Client: What chemical problem does this site on the Chryseobacterium plasmid stabilization protein ParE pose?

Consultant: It is a largely helical surface where acidic side chains lie among hydrophobic ones. A binder has to cover the greasy parts without leaving nearby charges stranded from water or a partner.

Client: The target's sequence is: MIRVEITEEAQQDIDNIEEFLLQNWNERVLLNFYDKLENAITILESGKVFFEKYEDTKYRKFLLTKHNTMICDLRADVLYVLRIINNFQNPDDNYESISK

The starting design, a 75-residue minibinder, is: QSRSSFIIFRFFRLLARVERRKDDDDDDDDDVEELIEAAMRLLERRIRRGRVGDPVLHQARDQFAQVSERRRRRQ

The two are predicted to dock like this:
Amino acid sequence: MIRVEITEEAQQDIDNIEEFLLQNWNERVLLNFYDKLENAITILESGKVFFEKYEDTKYRKFLLTKHNTMICDLRADVLYVLRIINNFQNPDDNYESISK
Amino acid sequence: QSRSSFIIFRFFRLLARVERRKDDDDDDDDDVEELIEAAMRLLERRIRRGRVGDPVLHQARDQFAQVSERRRRRQ
């Protein structure tokens, strides 16, 4: 089992996603987002997932929903969720955000 | 930062929002009731997966039981 930690930056990303979904969609869509987030964390904690590298970085990506991807960094025995990004944003902007 | 407290509080906030919307509209909407049931199932699953002995989870279990009892009485 691997311990998964959600960083302050990733928590803010989740806050922004929640507000977007409630403003532009509905509670059903947000509930589905929470379900996928919980399932993803459970899968990551299992330690049995191989996930792709995020572009040319040391970071890993994990598809959360059709629209969002988790960006992670494995440090010792802790997997840090660094950001939750929109799949359709410019990759250069996302890379600069997580490399800081 | 505790993973379980972060997600559990968000589930309860969403549940309260959905219940408030139903009461305000005075509509007996089956879609809203199904949403509440789905939220209750996901919340229960989240609480069950949490670490034993976590004070936030003890509070969450108590709150979940209160919500479940209230819904039973309304049926």

Consultant: All structures and changes in binding here are computed, not measured. Each variant is compared with the incumbent, the best design so far.

Client: What does L35->Y do in the binder's second helix?

Consultant: Predicted affinity falls. Leucine rests against the target's E27, R28 and L31, while the tyrosine variant has no reliable pose. The larger, stiffer ring may fit poorly there.

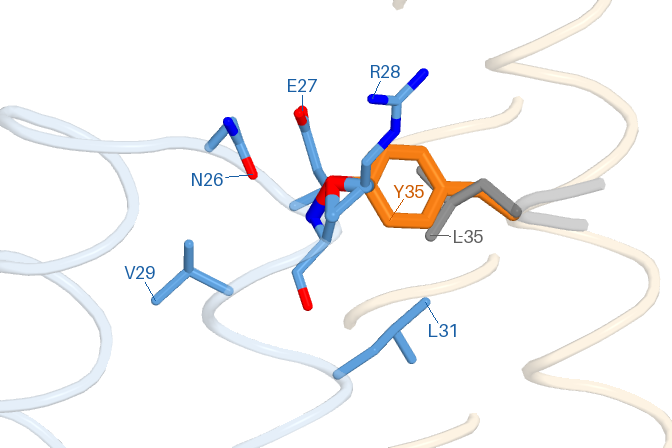
Binder swap L35->Y near target E27, R28 and L31, with the old side chain gray, the new one orange and target residues blue. In every panel, a dashed line is a polar contact in that particular model; the text follows the consensus of the predictions, so the two can differ.

Client: And R10->Y, in the first helix?

Consultant: It is predicted to weaken binding greatly. Arginine forms salt bridges with the target's D15 and E18 and lies against I14 and Y34. Tyrosine gives up the charge, and in this design no dependable pose emerges to show any compensation.

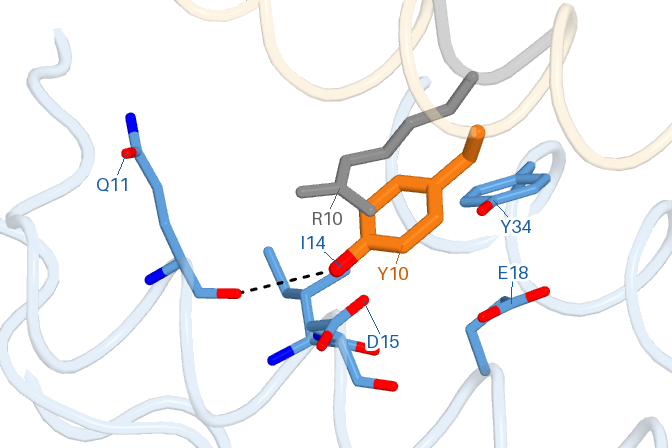
Binder swap R10->Y beside target Q11, I14, D15, E18 and Y34.

Client: How about R46->M, in the second helix?

Consultant: Predicted affinity holds about steady, so the incumbent stays. Methionine loses the salt bridge to the target's E38 but still leans on that residue. Binder R51 gains a bridge to target E45, which may offset the loss.

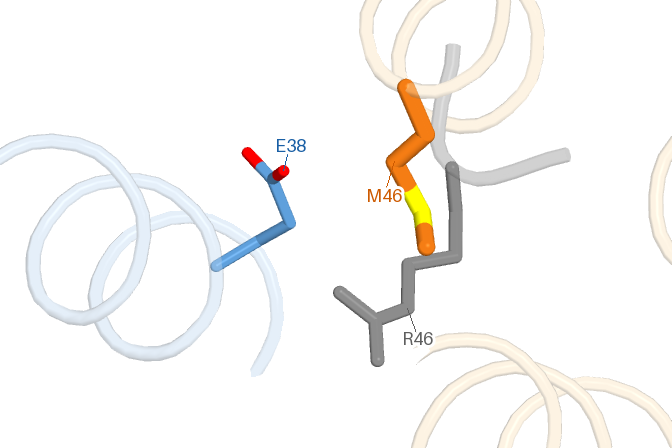
Binder swap R46->M beside target E38.

Client: What happens with R13->I, in the first helix?

Consultant: The modelled interface deteriorates sharply. Arginine pairs with the target's E18, which isoleucine cannot do, and the variant's placement is uncertain.

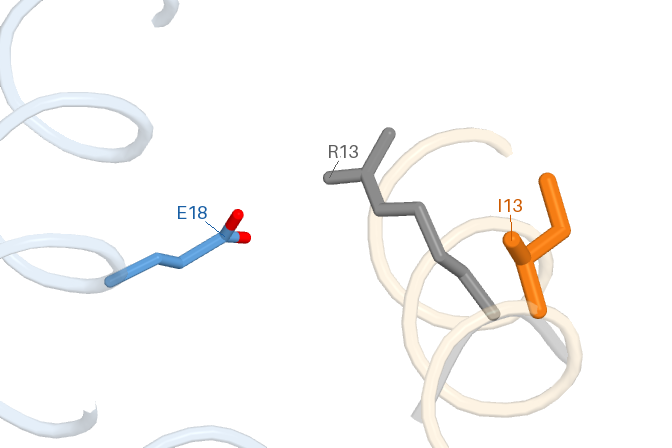
Binder swap R13->I near target E18, laid onto the incumbent's pose.

Client: And the smaller R13->A?

Consultant: That is predicted to bind far worse, also without a trustworthy pose. Alanine is unlikely to crowd anything, so the missing bridge to target E18 is a likelier cause than isoleucine's shape.

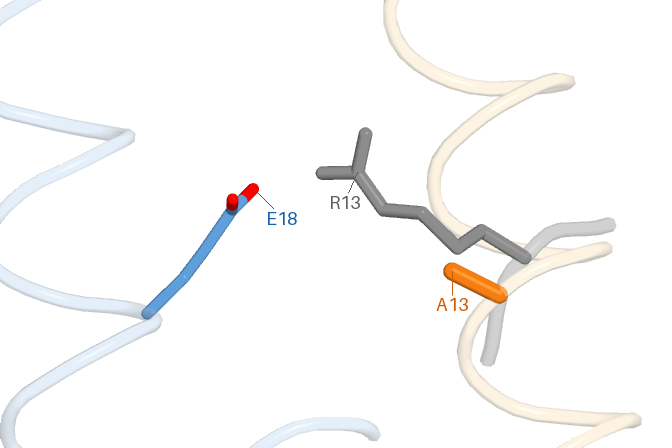
Binder swap R13->A near target E18.

Client: What about an aromatic ring, R13->F?

Consultant: It is predicted to destabilize the complex severely, with no settled pose. Small, branched and aromatic replacements all fare alike, suggesting that hydrophobic surface cannot replace a positive charge facing target E18.

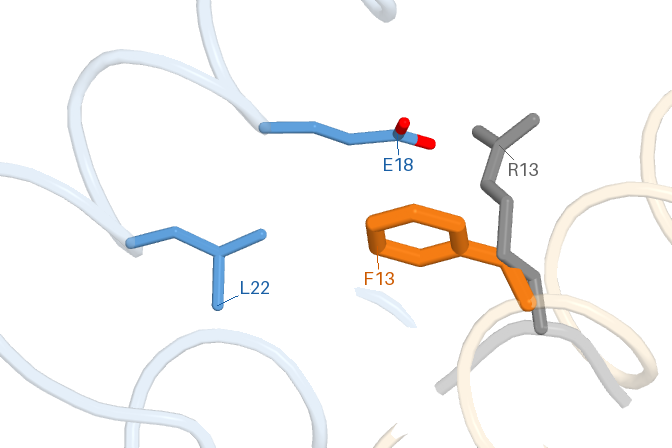
Binder swap R13->F near target E18 and L22, laid onto the incumbent's pose.

Client: How does A38->L fare in the second helix?

Consultant: The variant is predicted to bind worse. Alanine only grazes the target's R28 and L31. That might look like a gap to fill, but leucine yields no reliable pose, so there may be little spare room.

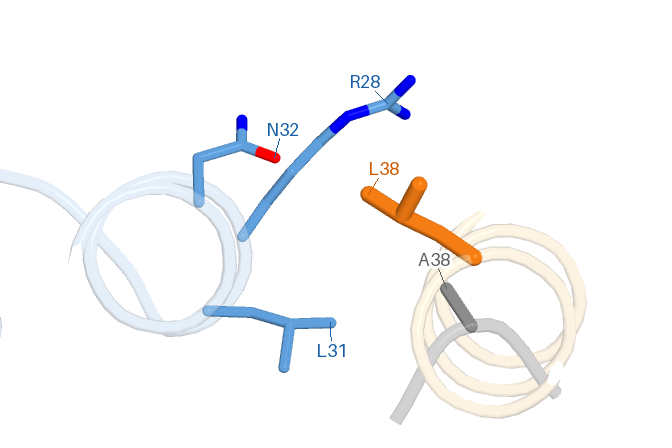
Binder swap A38->L near target R28, L31 and N32.

Client: What about V18->K, in the first helix?

Consultant: Predicted affinity falls steeply. Valine nestles against the target's E27, and although lysine could in principle pair with that acid, the variant cannot be placed with confidence. Compact packing may matter more, since binder R17 and R21 already supply charge there.

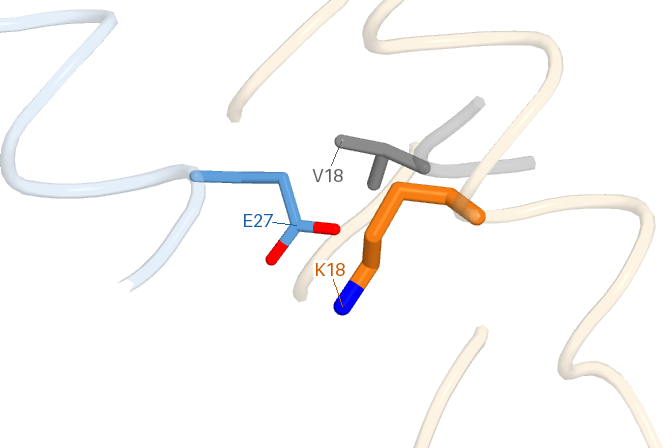
Binder swap V18->K near target E27, laid onto the incumbent's pose.

Client: And R3->K, in the binder's N-terminal loop?

Consultant: It is predicted to weaken binding. Arginine bridges to the target's E38 and E45 and touches I41. Lysine keeps the charge but leaves the pose unresolved, so charge alone apparently does not reproduce arginine's contribution.

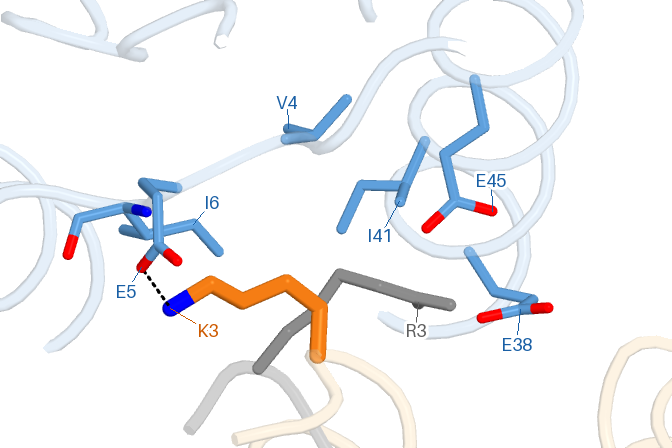
Binder swap R3->K near target V4, I6, E38, I41 and E45.

Client: What does R21->Y do in the first helix?

Consultant: The modelled interface deteriorates. Arginine's salt bridge to target E27 is beyond a neutral tyrosine, which plausibly explains the decline, though there is no firm pose to inspect.

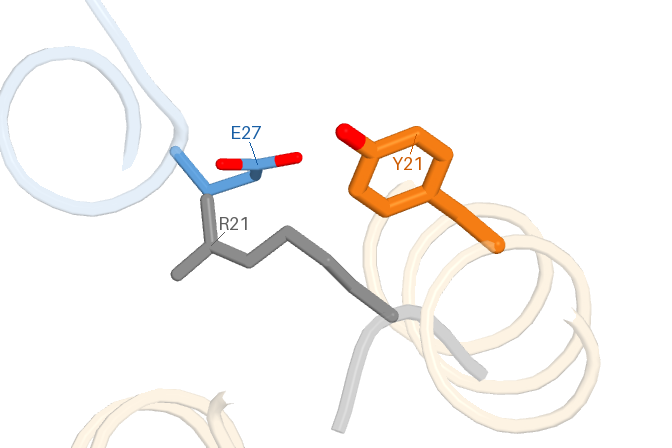
Binder swap R21->Y near target E27.

Client: Back in the loop, what about R3->T?

Consultant: Predicted affinity rises sharply, and this variant becomes the incumbent. Threonine trades arginine's contacts with target E38, E45 and I41 for a hydrogen bond to the backbone of V4 and packing against I6. Its hydroxyl and methyl seem suited to this strand, which offers polar backbone beside hydrophobic side chains.

The helices resettle too. Binder F11 and L42 leave target L31 and reach E38 and Y34 respectively, while binder A38 replaces A39 against L31.

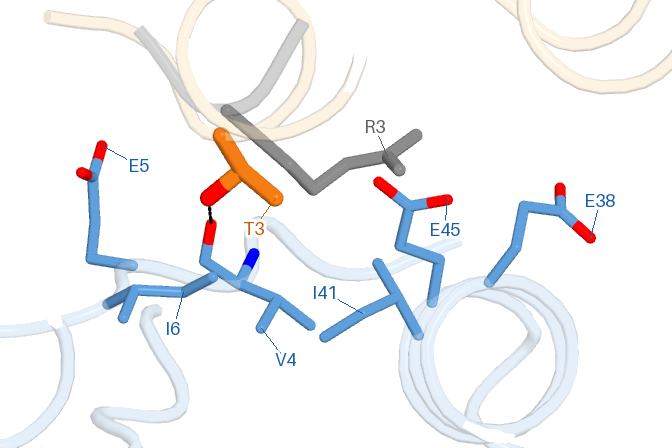
Binder swap R3->T near target V4, I6, E38, I41 and E45.

Client: With T3 carried forward, what does F11->Y do in the first helix?

Consultant: It is predicted to destabilize the complex. Phenylalanine sits against the target's Y34 and E38. Tyrosine keeps Y34 and hydrogen-bonds to its backbone, but exchanges E38 for L31. Binder E34 also loses its bridge to target R28, and binder A38 and L42 lose packing. The new bond seems not to repay that disruption.

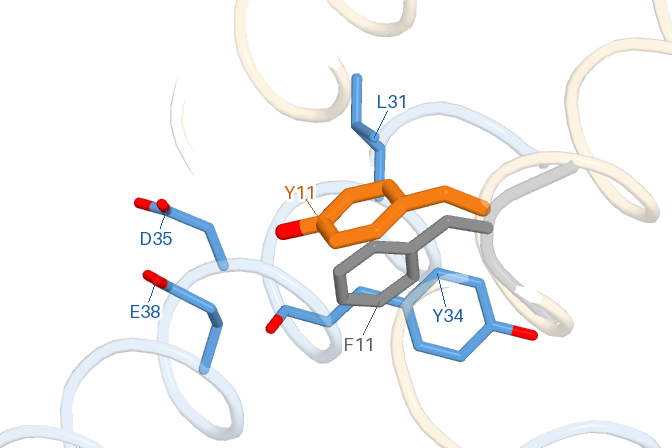
Binder swap F11->Y beside target L31, Y34, D35 and E38.

Client: And T3->N?

Consultant: This variant is predicted to bind much worse. Asparagine keeps the hydrogen bond to the target's V4 backbone and the contact with I6, so local contacts do not explain the drop. Binder F11 and A39 slip back onto target L31, hinting that threonine's branched shape helps set the helices' position.

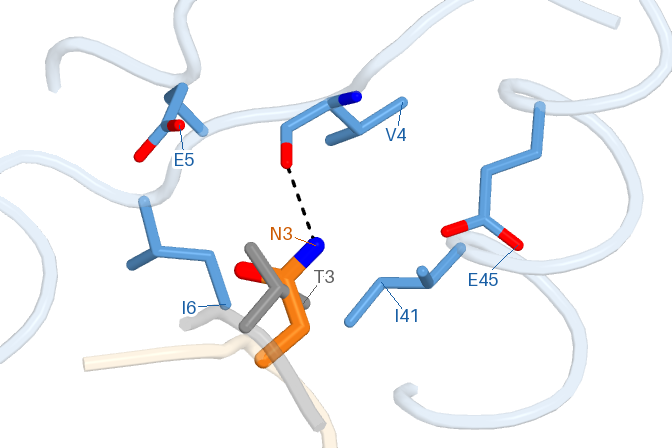
Binder swap T3->N near target V4, E5 and I6.

Client: How does A38->L fare on this incumbent?

Consultant: The modelled interface deteriorates markedly. Leucine touches the target's L31 as alanine does, but binder F11 loses target E38, and binder L42 loses both Y34 and E38. The added bulk probably displaces neighbouring packing.

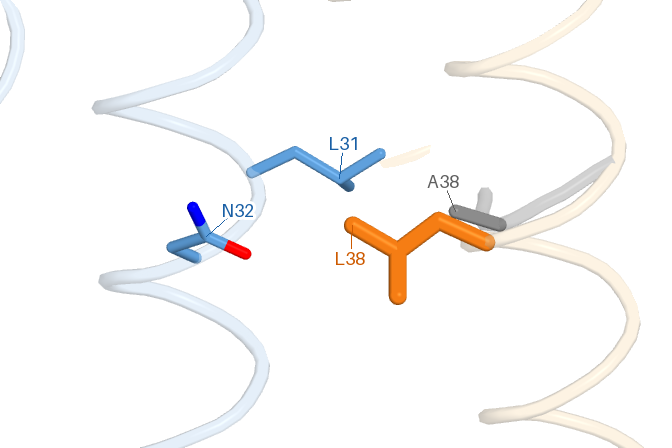
Binder swap A38->L beside target L31 and N32.

Client: And A38->Y?

Consultant: Predicted affinity again falls a long way. Tyrosine also meets target L31, but binder F11 loses E38, R17 loses its packing against E27, and I7 moves from I41 to L37 and E38. Every enlargement tried here suggests that a small residue lets the helices seat better.

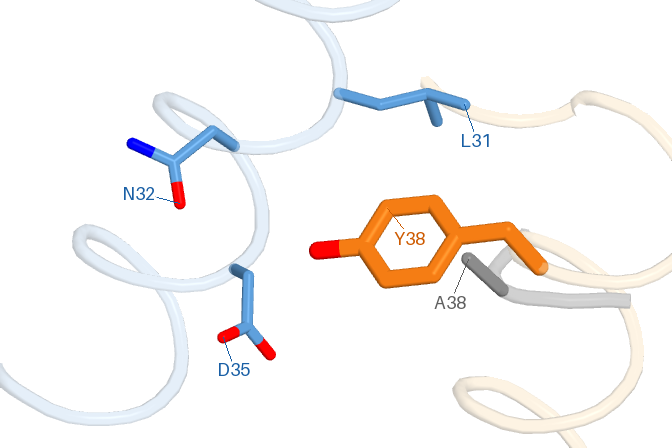
Binder swap A38->Y beside target L31, N32 and D35.

Client: What about R10->Y, now with T3 present?

Consultant: It is predicted to strengthen binding greatly, and is carried forward. Tyrosine gives up arginine's salt bridges to the target's D15 and E18, but hydrogen-bonds to D15 and the backbone of Q11, with its ring against I14 and Y34. That suits a patch that is part polar, part greasy.

The binder's N-terminus also rearranges. T3 releases target V4 and I6, and F6 leaves I6, while S2 and S4 form backbone-to-backbone hydrogen bonds with target I6 and V4 respectively. Since this swap is strongly unfavorable alongside R3, its benefit seems to depend on position 3, perhaps because threonine permits that rearrangement.

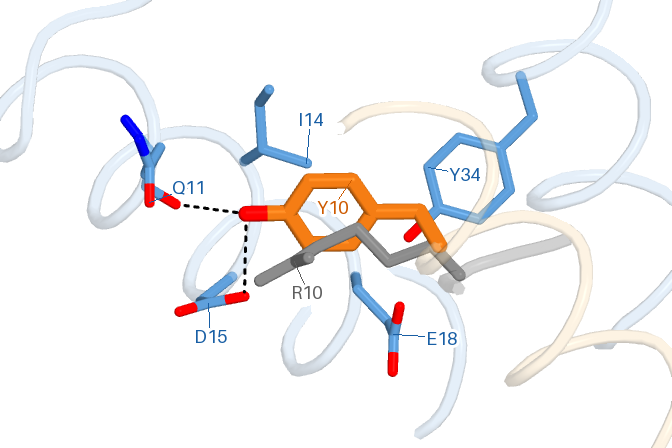
Binder swap R10->Y beside target Q11, I14, D15, E18 and Y34.

Client: Which design is best overall?

Consultant: The one carrying R3->T and R10->Y, which is predicted to bind far better than the start, with a confidently modelled interface. Its sequence is: QSTSSFIIFYFFRLLARVERRKDDDDDDDDDVEELIEAAMRLLERRIRRGRVGDPVLHQARDQFAQVSERRRRRQ

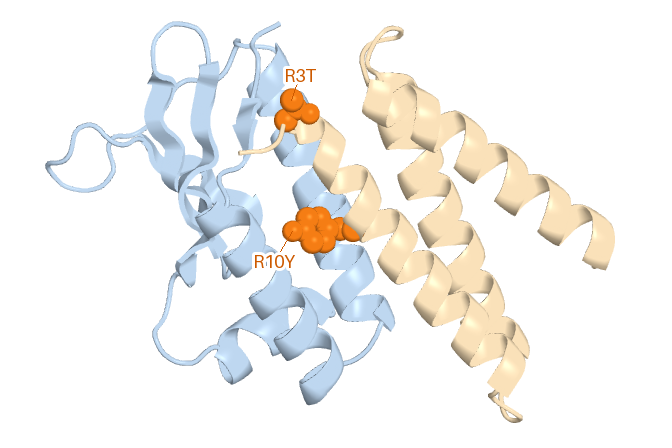
The final complex, with the target pale blue, the binder pale orange and side chains that differ from the start as orange spheres.

Client: So what does this target want from a binder?

Consultant: The predictions favor a hydrophobic center with positive charges around it. Binder F11, L14 and L42 gather around target Y34, while A38 stays small against L31, and V18 and L35 lie against E27. Binder R13 pairs with target D15 and E18, and R21 with E27. Arginines at 17, 45, 46 and 49 meet further acids, although position 46 tolerates methionine in the starting design.

They also favor threonine at binder position 3 together with tyrosine at 10, with S2 and S4 bonded along the target's strand. They disfavor hydrophobic residues at 13, extra bulk at 38, lysine at 18, tyrosine at 11, 21 or 35, lysine or asparagine at 3, and tyrosine at 10 while position 3 is still arginine.